A nanobody interface on a DUF1579 family protein

The surface that the nanobody covers on its target, a DUF1579 family protein from Burkholderiales, is built mainly of beta strands. They carry methionines and aliphatic and aromatic side chains among polar ones, and the adjoining loops add several charges.

The target sequence is: MMEANAAKFEKPGTEHRALDIFEGKWITHGTIHAVGGEKAAEMHAVDQYEWLPGGFFMVHHVDARMDGVPAQSIEVIGYDAGRGCYVTRSYDDKGSSAEFTARLEGDNWEIDGEPMRFRGAFKDNAATLSGTWEQLGDGGKWTPWIDIELRKVT

The starting nanobody is: QVQLVESGGGLVQAGGSLRLSCAASGYTSLIVGMGWYRQAPGKERELVAGIYTRSGKTYYADSVKGRFTISRDNAKNTVYLQMNSLKPEDTAVYYCAALVFGLVPRFYWGQGTQVTVSS

Co-folded model of the target and the binder:
Amino acid sequence: MMEANAAKFEKPGTEHRALDIFEGKWITHGTIHAVGGEKAAEMHAVDQYEWLPGGFFMVHHVDARMDGVPAQSIEVIGYDAGRGCYVTRSYDDKGSSAEFTARLEGDNWEIDGEPMRFRGAFKDNAATLSGTWEQLGDGGKWTPWIDIELRKVT
Amino acid sequence: QVQLVESGGGLVQAGGSLRLSCAASGYTSLIVGMGWYRQAPGKERELVAGIYTRSGKTYYADSVKGRFTISRDNAKNTVYLQMNSLKPEDTAVYYCAALVFGLVPRFYWGQGTQVTVSS
Repeated sequence: MMEANAAKFEKPGTEHRALDIFEGKWITHGTIHAVGGEKAAEMHAVDQYEWLPGGFFMVHHVDARMDGVPAQSIEVIGYDAGRGCYVTRSYDDKGSSAEFTARLEGDNWEIDGEPMRFRGAFKDNAATLSGTWEQLGDGGKWTPWIDIELRKVT
Repeated sequence: QVQLVESGGGLVQAGGSLRLSCAASGYTSLIVGMGWYRQAPGKERELVAGIYTRSGKTYYADSVKGRFTISRDNAKNTVYLQMNSLKPEDTAVYYCAALVFGLVPRFYWGQGTQVTVSS
């Protein structure tokens, strides 16, 4: 029997449509903190989210400067019904790629991984997404690392 | 930008020991882990050992477990690889690597240090 990664949906469902909250253009500011909590660096970005035709995948374009250095990437967000979560796949301008899992529960957007995770929420009638990247620290405790805020402009 | 400077390679007899060091500079607050890879002539680069920056959790390739120990001095942004009971099969260029968070997590690499184990 051939193993194939067949389509899992006949049409987009509630979990796909929930990604509408992202659609549009956002201006992003981030603050990176050292272990002791001191500000160590800044990030600025333009983040654009748009639907891939068909309504199953959200495409996220990132045009960023990290301490003044340009960086660009794309991220494709889809829903994995078997795992009950979103899966994100990202590709950058240096040939790197990565995969994360994520959840959108109410206004909360959470990205899971080790040794890092994101915890954030939409606010201001979905005009702002604010959150923190955390690193796993001593004793299994998550420690704050990068504060990020996206403000929707369109 | 993260820069990595390795030291400590050299020639040693089988059964001997070496200690490699790698100091990181630049945007070190974006480093989530550091480690060592090695590449012997005609072979692909392979993971040797790694350590997460804040948790200190370590991992090792099966071929070096019990013989190699990775450690980190967070104040100096430096990782060490203590290599004991060296075998000729450990002969390789050893590369320091840092896993750096950015838009996509990616590795930065040192220039490598030669380790040669004679029989």

Numbering is sequential along each chain and follows no antibody scheme. Each candidate makes swaps in the template, the best design so far. All structures are modelled, and the effect of each swap is inferred from a computed assessment of the interface, with nothing measured.

The first candidate, S55A/F101T, ranks far lower than the starting design. In the template, binder F101 in CDR3 rests against target M116, W133, W145 and I146, while S55 in CDR2 forms a backbone hydrogen bond with target L136. The candidate cannot be placed reliably, so loss of the aromatic packing is only a plausible cause.

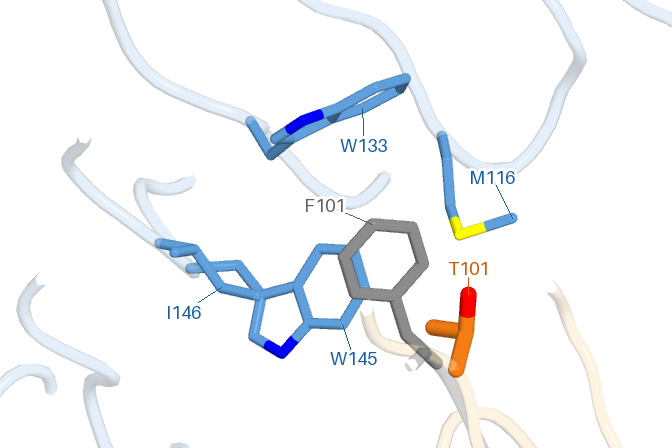
F101T is shown with target M116, W133, W145 and I146, with the old side chain gray, the new one orange and target residues blue. Throughout, dashed lines are the polar contacts of just the one model drawn; the description keeps to bonds found in a majority of the models.

R54V/L103T leaves predicted affinity about the same. In CDR2, valine gives up arginine's hydrogen bonds to target T143 and P144 but touches V35 and G137. In CDR3, threonine covers less than leucine but hydrogen-bonds to target S73. Gains may offset losses, and the template stays.

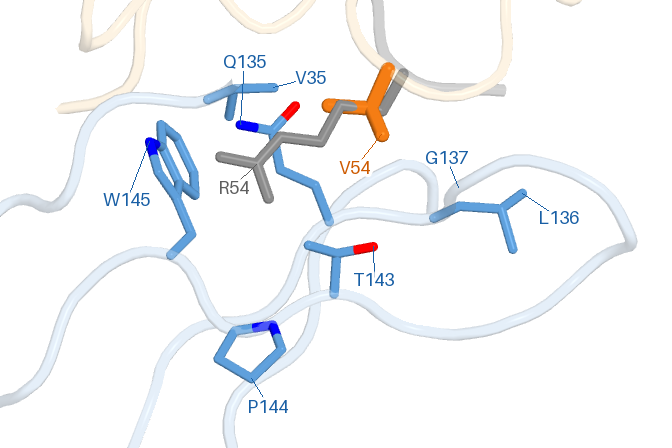
R54V is shown with target V35, Q135, T143 and W145.

With L30P/Y52F, predicted affinity falls sharply. Binder L30 in CDR1 originally touches target I32, and Y52 in CDR2 lies against target E114 and P115. No dependable arrangement emerges for the candidate. Proline may distort CDR1, although the swaps are not separated.

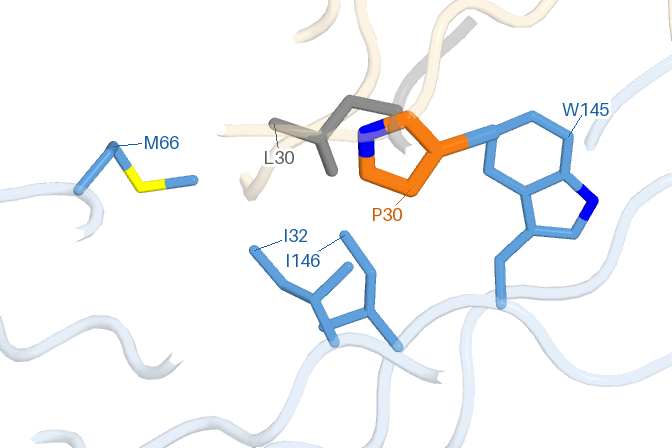
L30P is shown with target I32, M66, W145 and I146.

Y27K/R54L ranks level with the template and is not kept. In CDR1, lysine replaces tyrosine's packing against target D67 with a salt bridge. Leucine at binder position 54 trades hydrogen bonds for packing around target V35 and G137, again suggesting that arginine is dispensable.

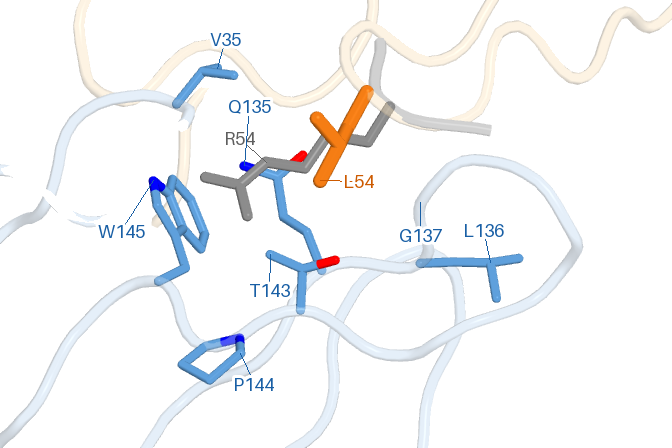
R54L is shown with target V35, Q135, G137 and T143.

V100T/P105Y comes out behind in the prediction. Binder position 100 makes no lasting contact either way. Tyrosine keeps proline's partners, target F100 and M116, and adds A98, but the neighbouring binder L103 and V104 lose contacts. The larger ring may displace this stretch of CDR3.

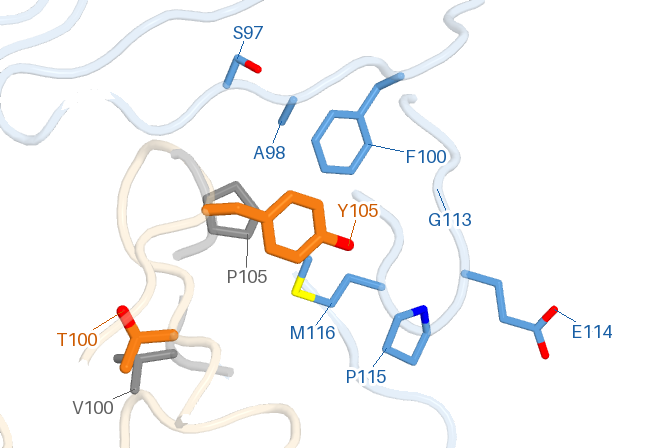
P105Y and V100T are shown with target A98, F100 and M116.

Y52H/L103Y ranks far higher and becomes the template. Tyrosine keeps leucine's contacts with target V62 and A64, leaves A71 to S73, and reaches M43, A45, H60 and M66, with a hydrogen bond to D47. A ring tipped with a hydroxyl seems well suited to a largely nonpolar patch containing an acid. Histidine merely retains target P115 and loses E114, so tyrosine is the likelier contributor, though it is not tested alone.

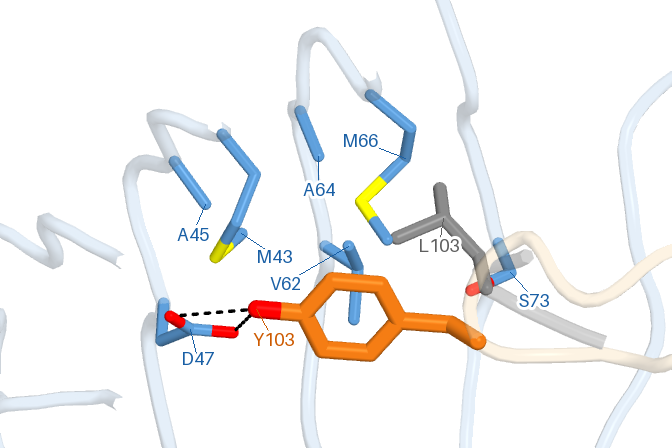
L103Y is shown with target M43, A45, D47, V62 and A64.

Y27R/F101I is expected to hurt greatly. Arginine leaves target D67 and V69 for a salt bridge with E38, and isoleucine misses target M66, W133 and I146, which phenylalanine reaches. The binder shifts, and its L30 comes away from target I32. Either a new attraction or poorer packing could drive that movement.

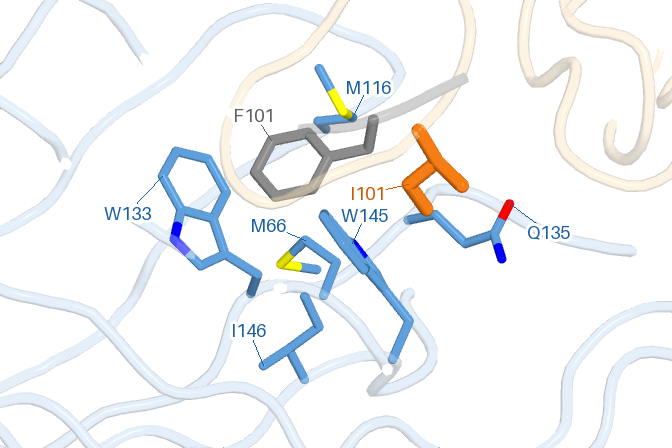
F101I is shown with target M116, W133, W145 and I146.

Predicted affinity decreases steeply for V32P/Y103L. In the template, binder V32 in CDR1 sits against target P115, M116 and W145, and binder Y103 bonds to target D47. The new complex is too uncertain to interpret, but leucine cannot make that bond, and proline may strain CDR1.

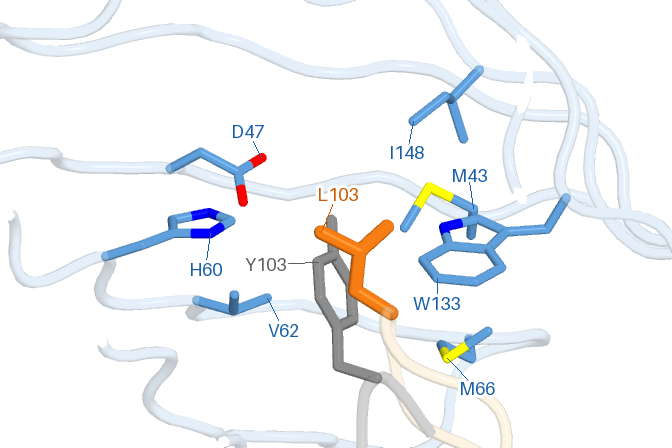
Y103L is shown with target M43, D47, H60 and V62.

H52F/G102F comes out ahead in the prediction, and both swaps are carried forward. Glycine in CDR3 only grazes target M66 and A71, whereas phenylalanine lies against both and against V69, plausibly covering unused hydrophobic surface. Binder position 52 touches target P115 before and after, so its share is unclear.

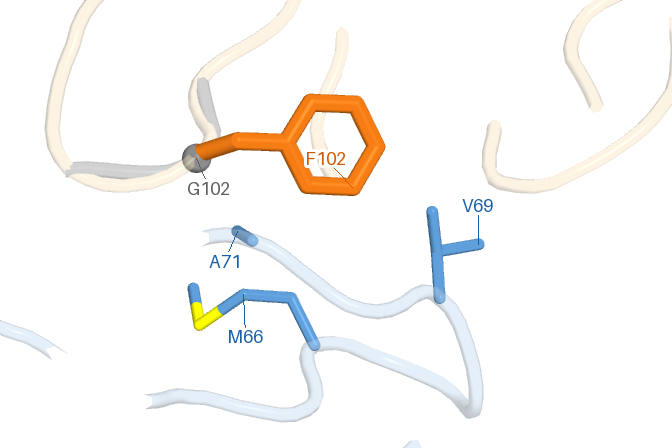
G102F is shown with target M66, V69 and A71.

L30W/Y103V ranks far lower than this new template. Tryptophan extends from target I32 and M66 to A41, E42, M43 and I146, and hydrogen-bonds to D67. Valine, however, retains only target V62, and CDR2 loses hydrogen bonds. The wider CDR1 contact apparently fails to compensate, or itself disturbs the fit.

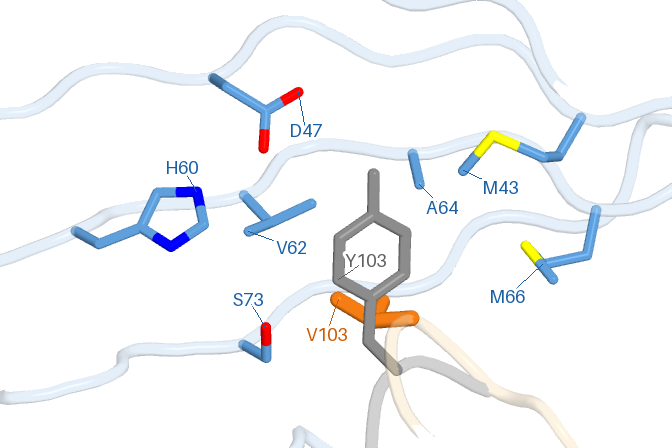
Y103V is shown with target M43, D47, V62 and A64.

With L30Y/F107N, predicted affinity rises, and the candidate becomes the template. Tyrosine preserves leucine's packing against target I32 and M66 and adds a hydrogen bond to D67. In CDR3, N107 makes a backbone hydrogen bond to target S96, where phenylalanine has no consistent partner. Either bond may help, even as binder S29 loses its own to target W145.

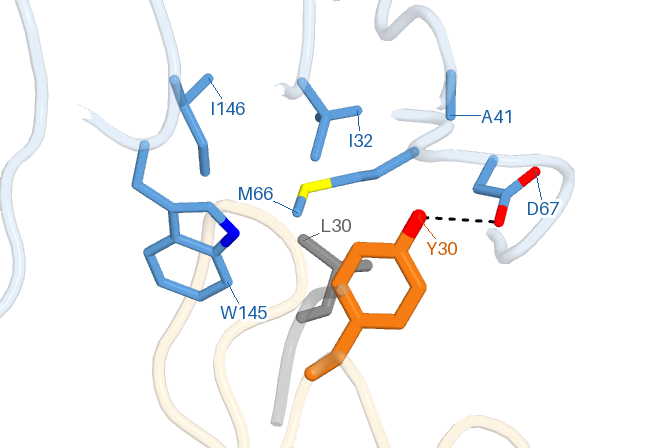
L30Y is shown with target I32, M66 and D67.

S55M/Y59I falls far behind in the prediction. Methionine still touches target L136 and G137 but lacks serine's backbone bond to L136, while binder position 59 stays clear of the target. Binder Y30 also loses target M66 and D67, so extra bulk in CDR2 may unsettle other loops.

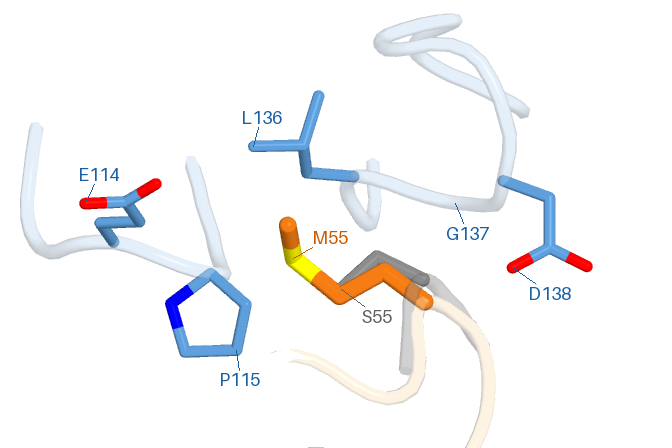
S55M is shown with target L136, G137 and D138.

V32N/P105T brings a large decrease in predicted affinity. Asparagine gains a hydrogen bond to target Q135 but loses P115, and threonine keeps target A98 but loses F100. Both put polar groups against mostly nonpolar surface, where the new bond probably does not repay the cost of shedding water.

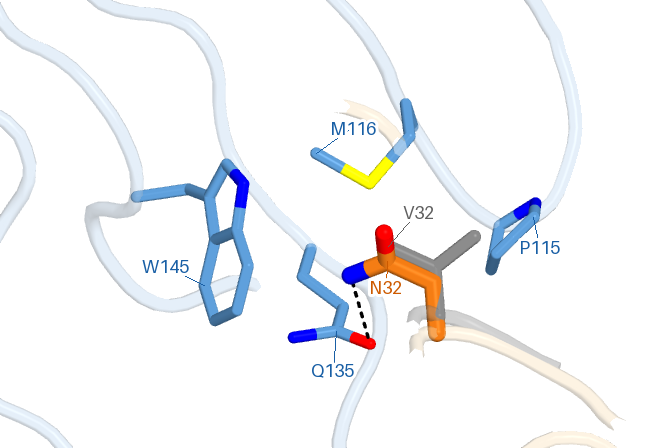
V32N is shown with target P115, M116, Q135 and W145.

F52Y/F101V ranks far lower. Tyrosine keeps target P115 but not E114, and valine keeps target M116 and W145 but not W133 or I146. Like isoleucine earlier, a branched aliphatic side chain seems too short to replace the ring at binder position 101.

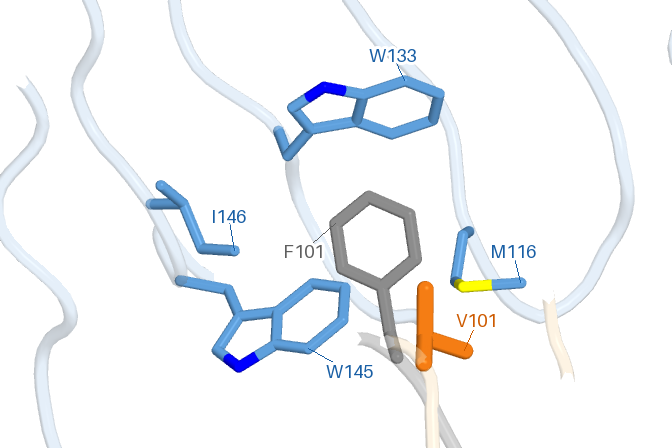
F101V is shown with target M116, W133, W145 and I146.

Y103L/R106E is expected to hurt severely. Leucine returns to target A71, Q72 and S73, abandoning M43, A45 and D47. Binder R106 in CDR3 forms salt bridges with target D92 and D93, whereas glutamate, despite bonding to target S96, brings a negative charge near D92. Both swaps plausibly contribute.

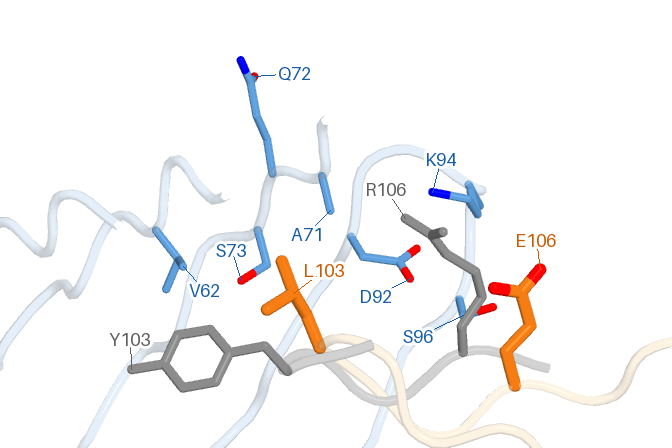
Y103L and R106E are shown with target V62, S73, D92 and S96.

For F102Q/Y103L, predicted affinity falls a long way. Glutamine touches target M66 in place of V69, and leucine again forfeits the bond to target D47. This time binder R106 is intact, which strengthens the case for tyrosine at 103, though losing the neighbouring ring may also matter.

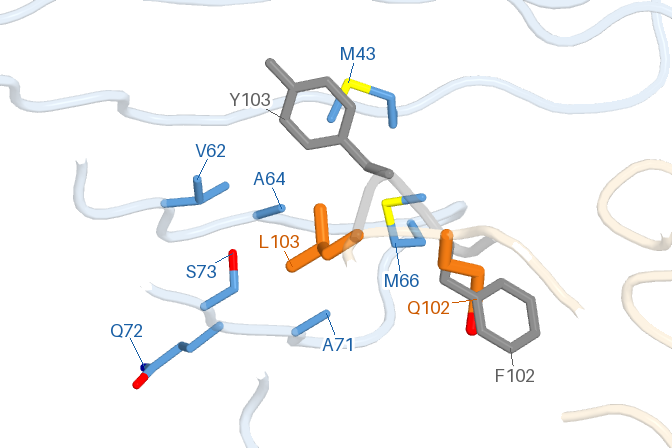
Y103L and F102Q are shown with target M43, V62, M66 and A71.

Y59L/Y103V comes out far behind in the prediction. Binder position 59 has no regular partner before or after, while valine reaches only target A71 and S73, vacating the patch around D47. The contacts therefore point to the missing Y103 as the likelier cause.

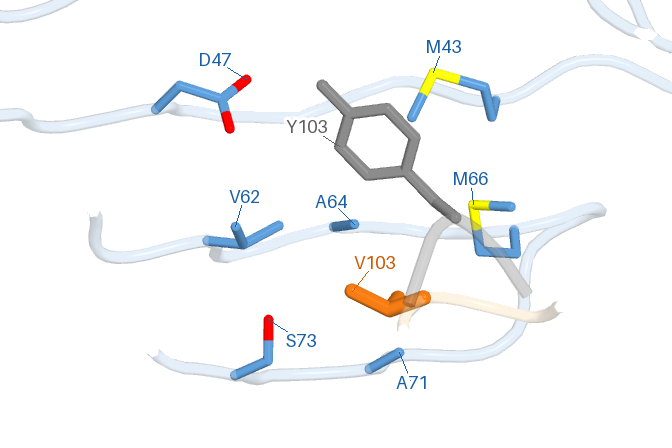
Y103V is shown with target M43, D47, A71 and S73.

F52L/R106A ranks far lower than the template. Leucine holds target P115 but loses E114, and alanine only brushes the surface, with no salt bridges to target D92 and D93. No repelling charge is introduced here, suggesting that the attraction itself matters, although the lost ring at binder position 52 is another explanation.

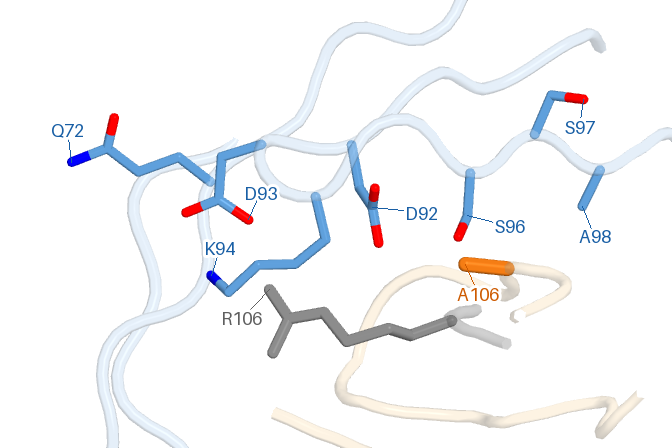
R106A is shown with target D92, D93, K94 and S96.

The best design overall is the template formed by L30Y/F107N. It differs from the start by L30Y/Y52F/G102F/L103Y/F107N, ranks far higher, and has a confidently predicted interface.

Its sequence is: QVQLVESGGGLVQAGGSLRLSCAASGYTSYIVGMGWYRQAPGKERELVAGIFTRSGKTYYADSVKGRFTISRDNAKNTVYLQMNSLKPEDTAVYYCAALVFFYVPRNYWGQGTQVTVSS

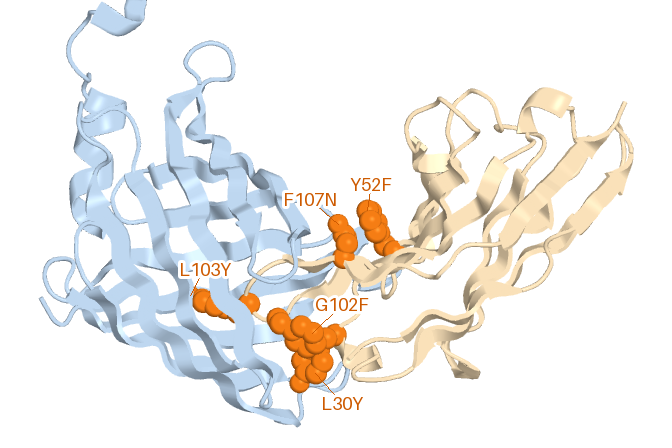
The final complex is shown with the target pale blue, the binder pale orange and side chains that differ from the start as orange spheres.

The predictions favor an interface carried by aromatic residues in CDR3. The best supported are tyrosine at binder position 103, covering target M43, A45, V62 and A64 while bonding to D47, and phenylalanine at binder position 101, spanning target M116, W133, W145 and I146. They also favor phenylalanine at 102 beside target V69, proline at 105 against target F100, and arginine at 106 facing target D92 and D93. Outside CDR3, the preferred binder has Y30 bonding to target D67, nonpolar V32 and F52 at target P115, and a small S55 alongside target L136. Binder position 54 appears tolerant, and N107 contacts the target through its backbone.

Because swaps come in pairs, each preference remains an inference. With that caution, the predictions argue against shrinking the rings at binder positions 101 and 103, removing or reversing the charge at 106, placing proline at 30 or 32, making 32 or 105 polar, and adding bulk at 55 or 105.